A binder for this site on the Actinomyces lasso peptide biosynthesis PqqD family chaperone faced a largely polar surface. Acidic side chains lay close to arginines, and a helix ended in a glycine-rich loop that offered mostly backbone. Such groups are well solvated, so an interface has to repay the cost of taking them out of water.

The target had the sequence: MANKKAAPLRVQTDYGEVALAPKSGKYWHLNSTAAQILDELQSGGDARSATDALVATYGISAEQASRDVASTIASLHREGLV

The starting binder was an antibody Fv: VH: EVQLQQSGPELVKPGASVKMSCKASGYTSTSKGMHWVKQKPGQGLEWIGYIYPDSGYTKYNEKFKGKATLTSDKSSSTAYMELSSLTSEDSAVYYCARGADLEYWGQGTLVTVSA VL: DIVMTQSPATLSVTPGDRVSLSCRASQSIGKSLHWYRQKSHESPRLLIKYATTLASGIPSRFSGSGSGSDFTLSINSVEPEDVGVYYCQNRRRGEITFGSGTKLEIK

Modelled complex:
């Protein structure tokens, strides 16, 4: 798992959680799944532990969780958040 | 299956520094963080921080910034923690623990700071 | 910072009793809570992850419940080997915070 960039700032707002790129000032809303995936990456985990977290939290299949994790990490990479 | 072997006990004087080690062995399927946890005698657990051995990326509990320094040697599967400017408040058992869920723990390193 | 409050501090029970240990978070943490047991002179051991999921090798007499800010670890029939200190742990937003612990003793 690549921790090559500074972690985004995470801010709780009245409208949900937001990840902020400090240099660009761009921000993105995090749904609960994305927030949990980012939690795992920021707590010493990786894509596999994020997959396990989603399975434990939402009761979805490991295959679906793995796809959701991969998709979310790809999105975070595109946005410069990871 | 995964084992974490920590370095032996340390008796040190106030103001000194100490560096302890945590060697991982056994099967590992992914790169995961190595965590460090403090436990003063008869007291609870306090998270210090983690390091990803592959990248050297670290994250610290703010309370321990300036006190603890985490490093690693990927080729030997060993993580290190150095504690600086020791005082009696640093006397504790220090554990390393592996994985995001902290499912694998070393046996602990006892540090005693005595004048 | 998220503060984890455990109660009671000490619980004295008889083998075979059903017991419940409480952990409360100062703000909602969803299901991002783990439970550990530490026996005397041993390292902590993971019992339950994400509030309700038994860790590998943990007996089925252990269970966890709760979500948000109130969590419970239950042992449906305490055995003498269950003596130790039980810690809850918050994992929200990369903040790893342990509770103060509940010591479980046998009368």
């Amino acid at each position: 798992m690549a921790n090559k960039k500074a972690a985004p700032l995470r801010v709780q707002t009245d409208y949900g959680e937001v990840a902020l790129a400090p240099k660009s000032g761009k921000y993105w809303h995090l749904n609960s799944t994305a927030a949990q995936i980012l939690d795992e990456l920021q707590s010493g985990g990786d894509a596999r532990s994020a997959t396990d977290a989603l399975v434990a939290t939402y009761g979805i299949s490991a295959e679906q969780a793995s796809r959701d994790v991969a998709s979310t990490i790809a999105s975070l990479h595109r946005e410069g958040l990871v | 299956e995964v084992q974490l072997q920590q370095s032996g006990p340390e008796l040190v004087k106030p103001g000194a520094s100490v560096k302890m080690s945590c060697k991982a062995s056994g099967y590992t399927s992914t790169s995961k963080g190595m965590h460090w946890v403090k436990q003063k005698p008869g007291q609870g657990l306090e998270w210090i921080g983690y390091i990803y051995p592959d990248s050297g990326y670290t994250k610290y509990n703010e309370k321990f910034k300036g006190k603890a320094t985490l490093t690693s040697d990927k080729s030997s599967s060993t993580a290190y923690m150095e504690l600086s400017s020791l005082t009696s408040e640093d006397s504790a058992v220090y554990y390393c623990a592996r994985g995001a869920d902290l499912e694998y723990w070393g046996q602990g390193t006892l540090v005693t700071v005595s004048a | 910072d998220i503060v984890m409050t455990q109660s009671p501090a000490t619980l004295s029970v008889t083998p075979g009793d059903r017991v419940s240990l409480s952990c409360r978070a100062s703000q909602s943490i969803g299901k991002s809570l783990h439970w550990y047991r530490q026996k005397s002179h041993e390292s902590p051991r993971l019992l339950i992850k994400y509030a309700t999921t038994l860790a590998s090798g943990i007996p089925s007499r252990f269970s966890g419940s709760g979500s948000g800010s109130d969590f419970t670890l239950s042992i449906n029939s305490v055995e003498p080997e269950d003596v130790g200190v039980y810690y809850c742990q918050n994992r929200r937003r990369g903040e790893i915070t342990f509770g103060s612990g509940t010591k479980l003793e046998i009368k």

All structures and binding effects described here were computed, and none was measured in a laboratory. Residues are numbered sequentially along each chain, without an antibody numbering scheme. Each variant was made from, and compared with, the best design up to that point, called the parent sequence.

In the starting complex, the heavy chain gathered around target residues L41 to D46, where the helix gave way to the loop. The light chain met target D39 and E40 on that helix, A53 and A56 on another, and the strand residues R10, Q12 and E17.

Against the target, the heavy-chain K59T variant was predicted to perform worse than the parent sequence. The lysine, in CDR-H2, had hydrogen-bonded to the backbone of target Q42, whereas threonine made no lasting contact. Threonine can also donate a hydrogen bond, but it was probably too short to span the gap.

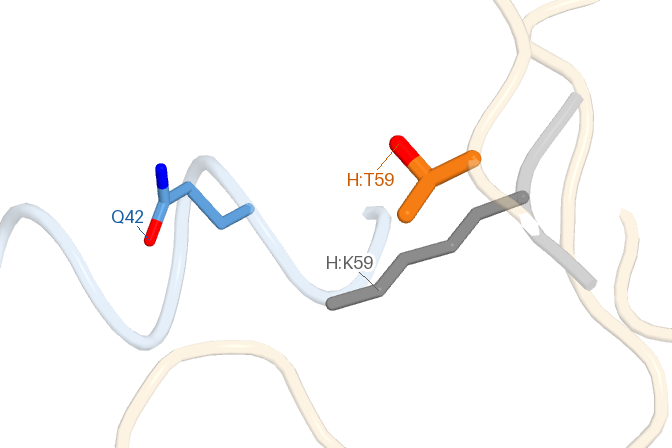
Heavy-chain K59T beside target Q42, with the old side chain in gray, the new one in orange and the target in blue. These views use one predicted model apiece and draw its polar contacts as dashes; the text counts only contacts that most of the models share.

The heavy-chain Y52R form performed better in the model than the parent sequence. This CDR-H2 tyrosine had rested against target G44 and hydrogen-bonded to the backbone of L41, G44 and G45. Arginine kept the packing and the bonds to L41 and G45, so new partners did not explain the gain. Its positive charge may have suited the carbonyls exposed at the end of a helix better than a neutral hydroxyl did. Y52R was carried forward.

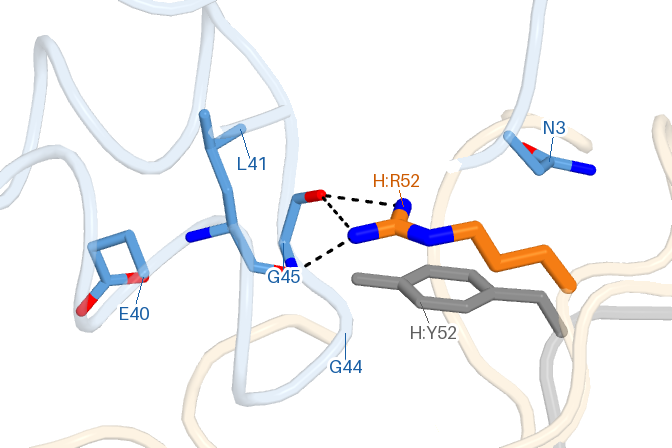
Heavy-chain Y52R with target N3, E40, L41, G44 and G45.

In simulations of the complex, the light-chain I96F variant was predicted to bind less favorably than the parent sequence. Both side chains at this CDR-L3 position lay against target S43, but with phenylalanine the binder shifted. Heavy-chain Y57 reached target A7, while heavy-chain K32 lost its packing against target D46, and heavy-chain G33 and Y50 lost a backbone hydrogen bond and packing, respectively, with target G44. The larger ring apparently fitted only at the heavy chain's expense.

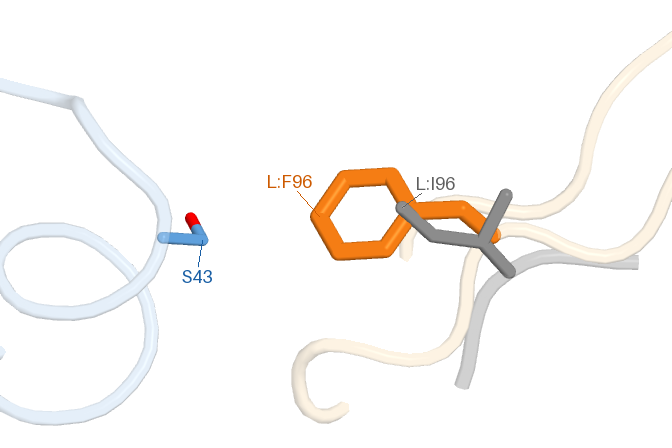
Light-chain I96F near target S43, with the old binder superimposed on the new pose.

The light-chain G94Y variant was expected to bind the target far less avidly than the parent sequence. The CDR-L3 glycine had only grazed target D39, Q42 and S43. Tyrosine packed against target R10 and Q42, but light-chain R91 lost a hydrogen bond to target S43, and light-chain R92 lost its salt bridge to target E17. The added side chain seemed to disturb its neighbors in the loop.

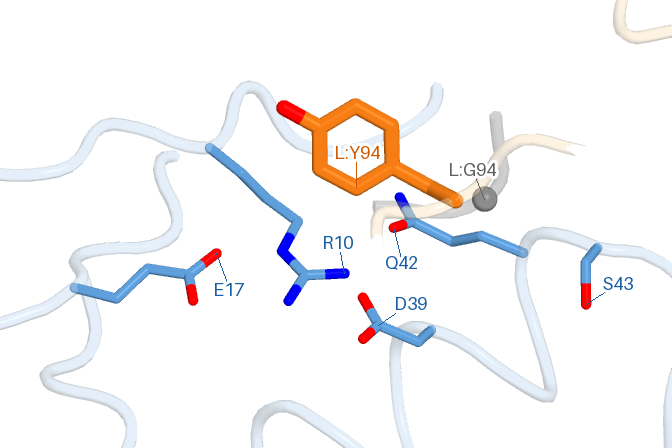
Light-chain G94Y among target R10, E17, D39, Q42 and S43.

Per the model, light-chain G94S probably impaired recognition of the target. Unlike glycine, serine hydrogen-bonded to target R10 and Q42, and the binder moved. Heavy-chain K32 and D101 gained salt bridges to target D46 and R48, respectively, but heavy-chain G33 and H35 lost their bonds to the backbone of target G44 and S43. Since a small and a large replacement both fared worse, the position may have needed glycine's compactness or backbone freedom.

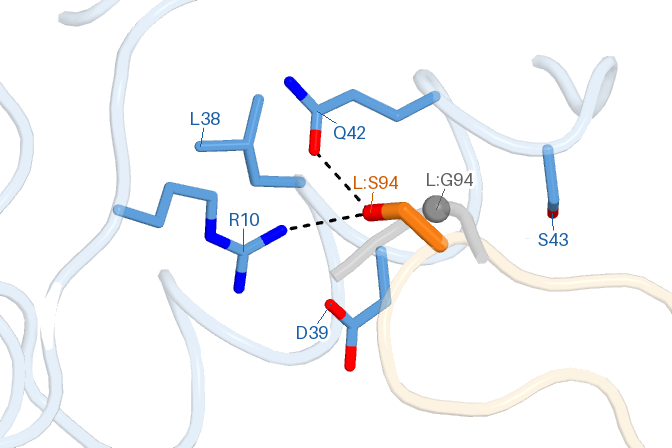
Light-chain G94S with target R10, L38, D39, Q42 and S43.

Against the target, the light-chain R93F variant was computed to perform better than the parent sequence. This CDR-L3 arginine had formed a salt bridge with target E17, but it also lay against the like-charged target R10. Phenylalanine gave up the bridge while keeping the R10 packing and a backbone hydrogen bond to target D39. It probably replaced repulsion with the attraction between an aromatic face and a cation. Elsewhere, heavy-chain Y50 gained a bond to the backbone of target G44, and light-chain R92 settled against target D39. R93F joined Y52R in the parent sequence.

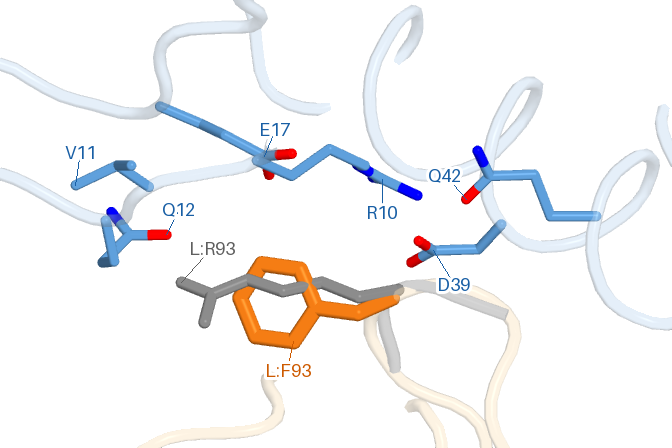
Light-chain R93F with target R10, Q12, E17 and D39.

The heavy-chain K32Y form performed worse than the parent sequence in the predictions. The CDR-H1 lysine had both packed against target D46 and formed a salt bridge with it, and tyrosine preserved only the packing. Loss of the charge pair was a plausible cause, although the bond from heavy-chain Y50 to target G44 also disappeared.

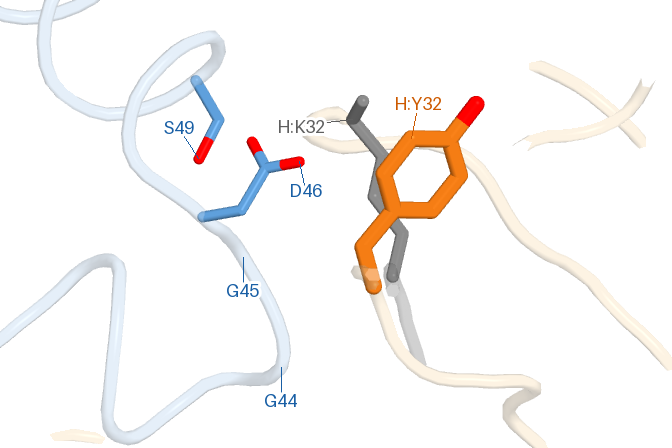
Heavy-chain K32Y beside target G44, G45, D46 and S49.

In the simulated complex, the heavy-chain S31D variant was predicted to bind less favorably than the parent sequence. The CDR-H1 serine had hydrogen-bonded to target D46, whereas aspartate found no stable partner, probably because the carboxylates repelled each other. Heavy-chain Y50 again lost its bond to target G44.

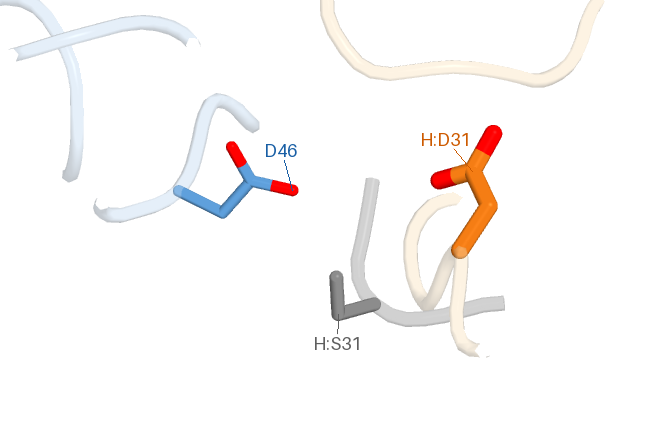
Heavy-chain S31D and target D46.

The light-chain S32M variant was expected to bind about as well as the parent sequence. In CDR-L1, serine had scarcely reached target D39, while methionine lay against both Q36 and D39. Light-chain F93 and I96 also gained packing, but heavy-chain Y50 lost its bond to target G44 and heavy-chain A100 left target S49. These changes may have cancelled out, and the edit was not kept.

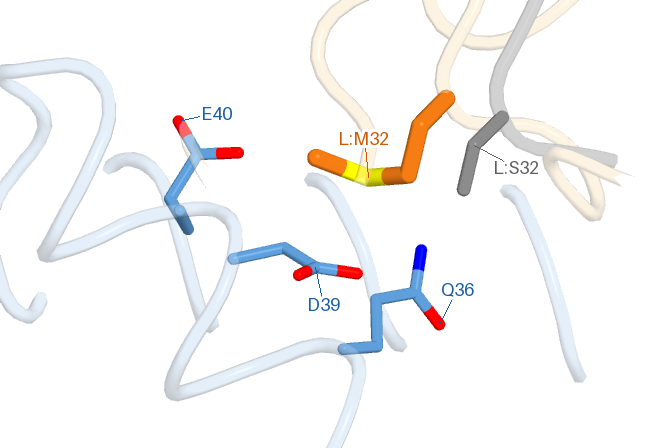
Light-chain S32M near target Q36, D39 and E40.

According to the model, light-chain K31T probably left recognition of the target intact. The CDR-L1 lysine had packed against target T57, and threonine hydrogen-bonded to it instead. One modest contact seemed to substitute for another, with no evident need for the charge. The parent sequence kept its lysine.

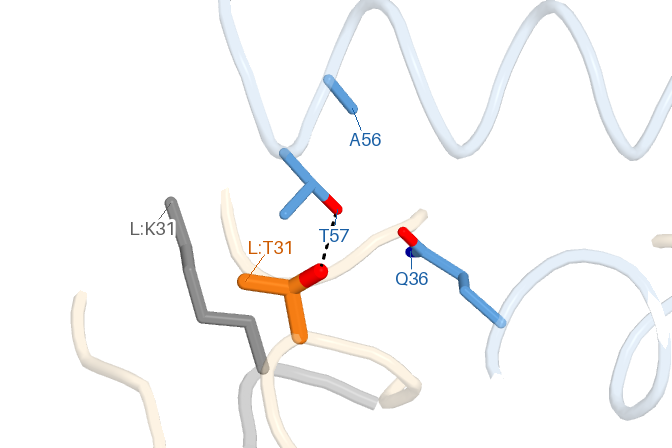
Light-chain K31T with target Q36, A56 and T57.

Against the target, the heavy-chain Y57R variant was predicted to perform on par with the parent sequence. The CDR-H2 tyrosine had leaned on target N3, which arginine only brushed. This suggested that packing near the target's amino terminus contributed little, and the edit was not adopted.

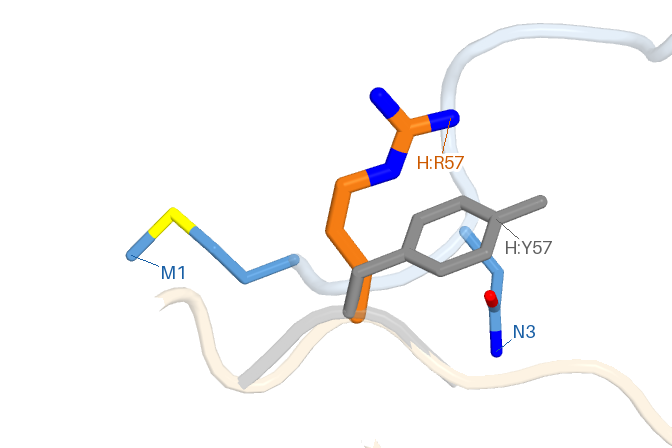
Heavy-chain Y57R near target M1 and N3.

The modelled heavy-chain S55G form performed worse than the parent sequence. Neither residue at this CDR-H2 position made a persistent contact, yet heavy-chain H35, R52 and K59 lost their hydrogen bonds to the backbone of target S43, L41 and Q42, respectively. The effect was presumably indirect, with flexible glycine loosening a loop that positioned other side chains.

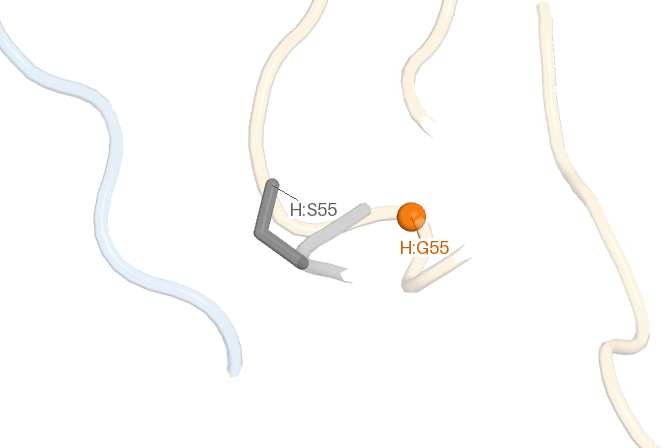
Heavy-chain S55G, with the old binder superimposed on the new pose and no target residue close enough to draw.

In simulations, the light-chain F93Y variant was computed to bind about as favorably as the parent sequence. Tyrosine retained the packing against target R10 and the backbone bond to target D39, and it added packing against target E17 and a hydrogen bond to target Q12. The new bond may only have repaid the cost of desolvating the hydroxyl. Phenylalanine stayed.

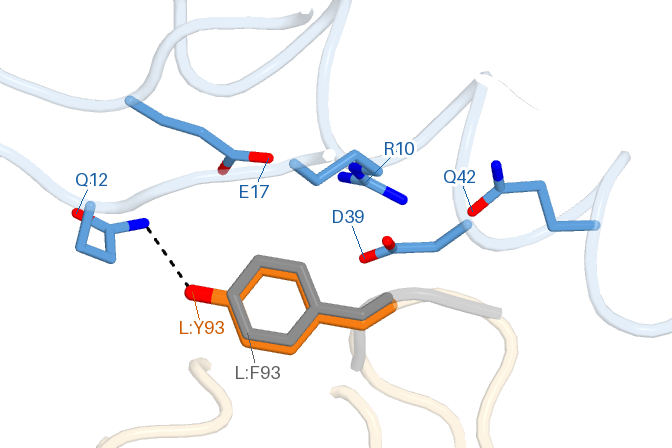
Light-chain F93Y with target R10, Q12, E17, D39 and Q42.

The light-chain F93W variant was predicted to bind about as avidly as the parent sequence. Tryptophan made the same contacts with target R10 and D39 as phenylalanine. The position thus appeared to accept a larger ring without rewarding it, and the parent sequence was unchanged.

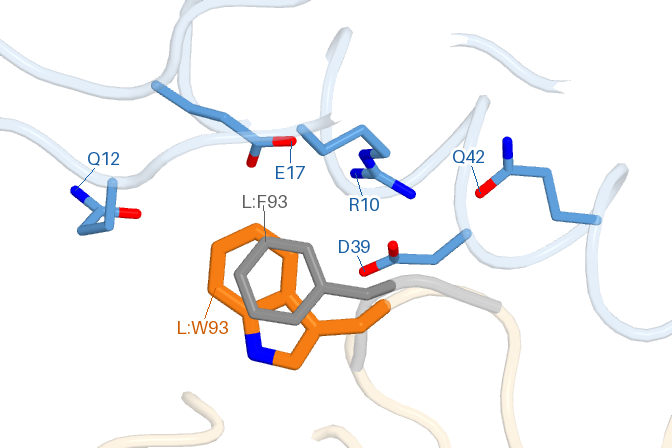
Light-chain F93W with target R10, Q12, E17, D39 and Q42.

Per the model, heavy-chain S55P probably impaired recognition of the target. Where serine had no regular partner, proline made only glancing contact with target M1. Hydrogen bonds were lost from heavy-chain S31, G33 and Y50 to target D46, G44 and Q42, respectively. Proline restricts a backbone and glycine frees it, so the two results suggested that serine supported a particular CDR-H2 shape that neither could reproduce.

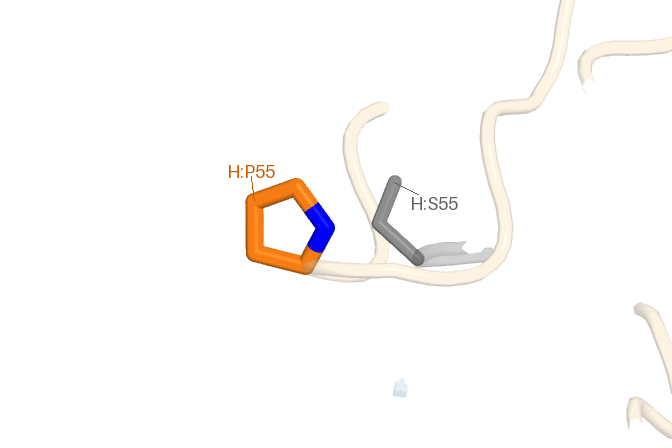
Heavy-chain S55P, with no target residue close enough to draw.

Against the target, the light-chain F93Q variant was computed to perform worse than the parent sequence. Glutamine kept the backbone bond to target D39 but no longer packed against target R10. Because every residue tried here made that backbone bond, the advantage of the aromatic residues most likely came from placing an uncharged ring against R10.

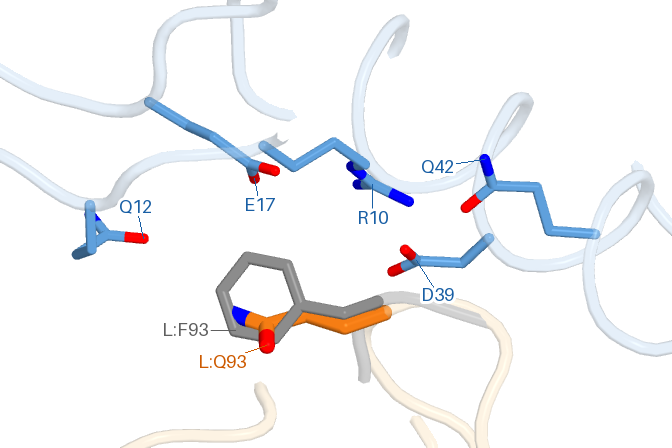
Light-chain F93Q with target R10, Q12, E17, D39 and Q42.

The form combining heavy-chain G33A with light-chain R91K performed better in the model than the parent sequence. In CDR-H1, alanine packed against target G44 in place of glycine's backbone-to-backbone hydrogen bond. In CDR-L3, lysine preserved arginine's salt bridge to target E40 and added packing against target S43. Heavy-chain S31 moved its hydrogen bond from target D46 to the G44 backbone, and light-chain K31 gained one to the backbone of target A56. Heavy-chain K32 lost its packing against target D46, and heavy-chain H35 its bond to target S43. A closer fit around the helix end may have outweighed these losses, but neither edit was tested alone, so neither could be credited. Both were kept.

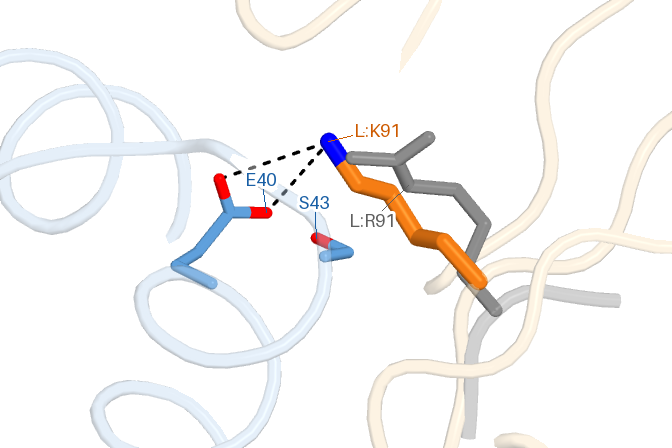
Light-chain R91K beside target E40 and S43.

The best design overall carried heavy-chain G33A and Y52R with light-chain R91K and R93F. It was predicted to bind far better than the starting design, and its interface was modelled with confidence.

Its sequence was: VH: EVQLQQSGPELVKPGASVKMSCKASGYTSTSKAMHWVKQKPGQGLEWIGYIRPDSGYTKYNEKFKGKATLTSDKSSSTAYMELSSLTSEDSAVYYCARGADLEYWGQGTLVTVSA VL: DIVMTQSPATLSVTPGDRVSLSCRASQSIGKSLHWYRQKSHESPRLLIKYATTLASGIPSRFSGSGSGSDFTLSINSVEPEDVGVYYCQNKRFGEITFGSGTKLEIK

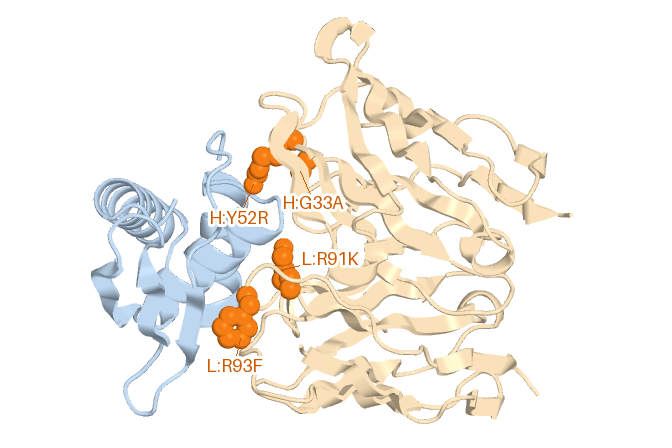
The final complex, with the target in pale blue, the binder in pale orange and the side chains that differ from the start as orange spheres.

Taken together, the predictions favored a binder that offered hydrogen-bond donors to the exposed backbone of target L41 to G45. Long, positive side chains suited heavy-chain positions 52 and 59, supported by the hydroxyls of heavy-chain Y50 and S31, with a small residue at heavy-chain 33 against target G44. The favored design placed positive residues at light-chain 91 and 92 opposite target E40, D39 and E17, and light-chain Y50 against target E40, A53 and A56. Target R10 was best met by an aromatic ring at light-chain 93, with phenylalanine, tyrosine and tryptophan serving about equally.

The edits tried at light-chain 31 and 32 and heavy-chain 57 made little predicted difference. The predictions disfavored shortening heavy-chain K59, adding an acid or removing a positive charge near target D46, enlarging light-chain G94 or I96, and replacing heavy-chain S55 with glycine or proline. New local contacts were not enough in themselves, and were best avoided where they cost the surrounding loops their hold on the target's helix end.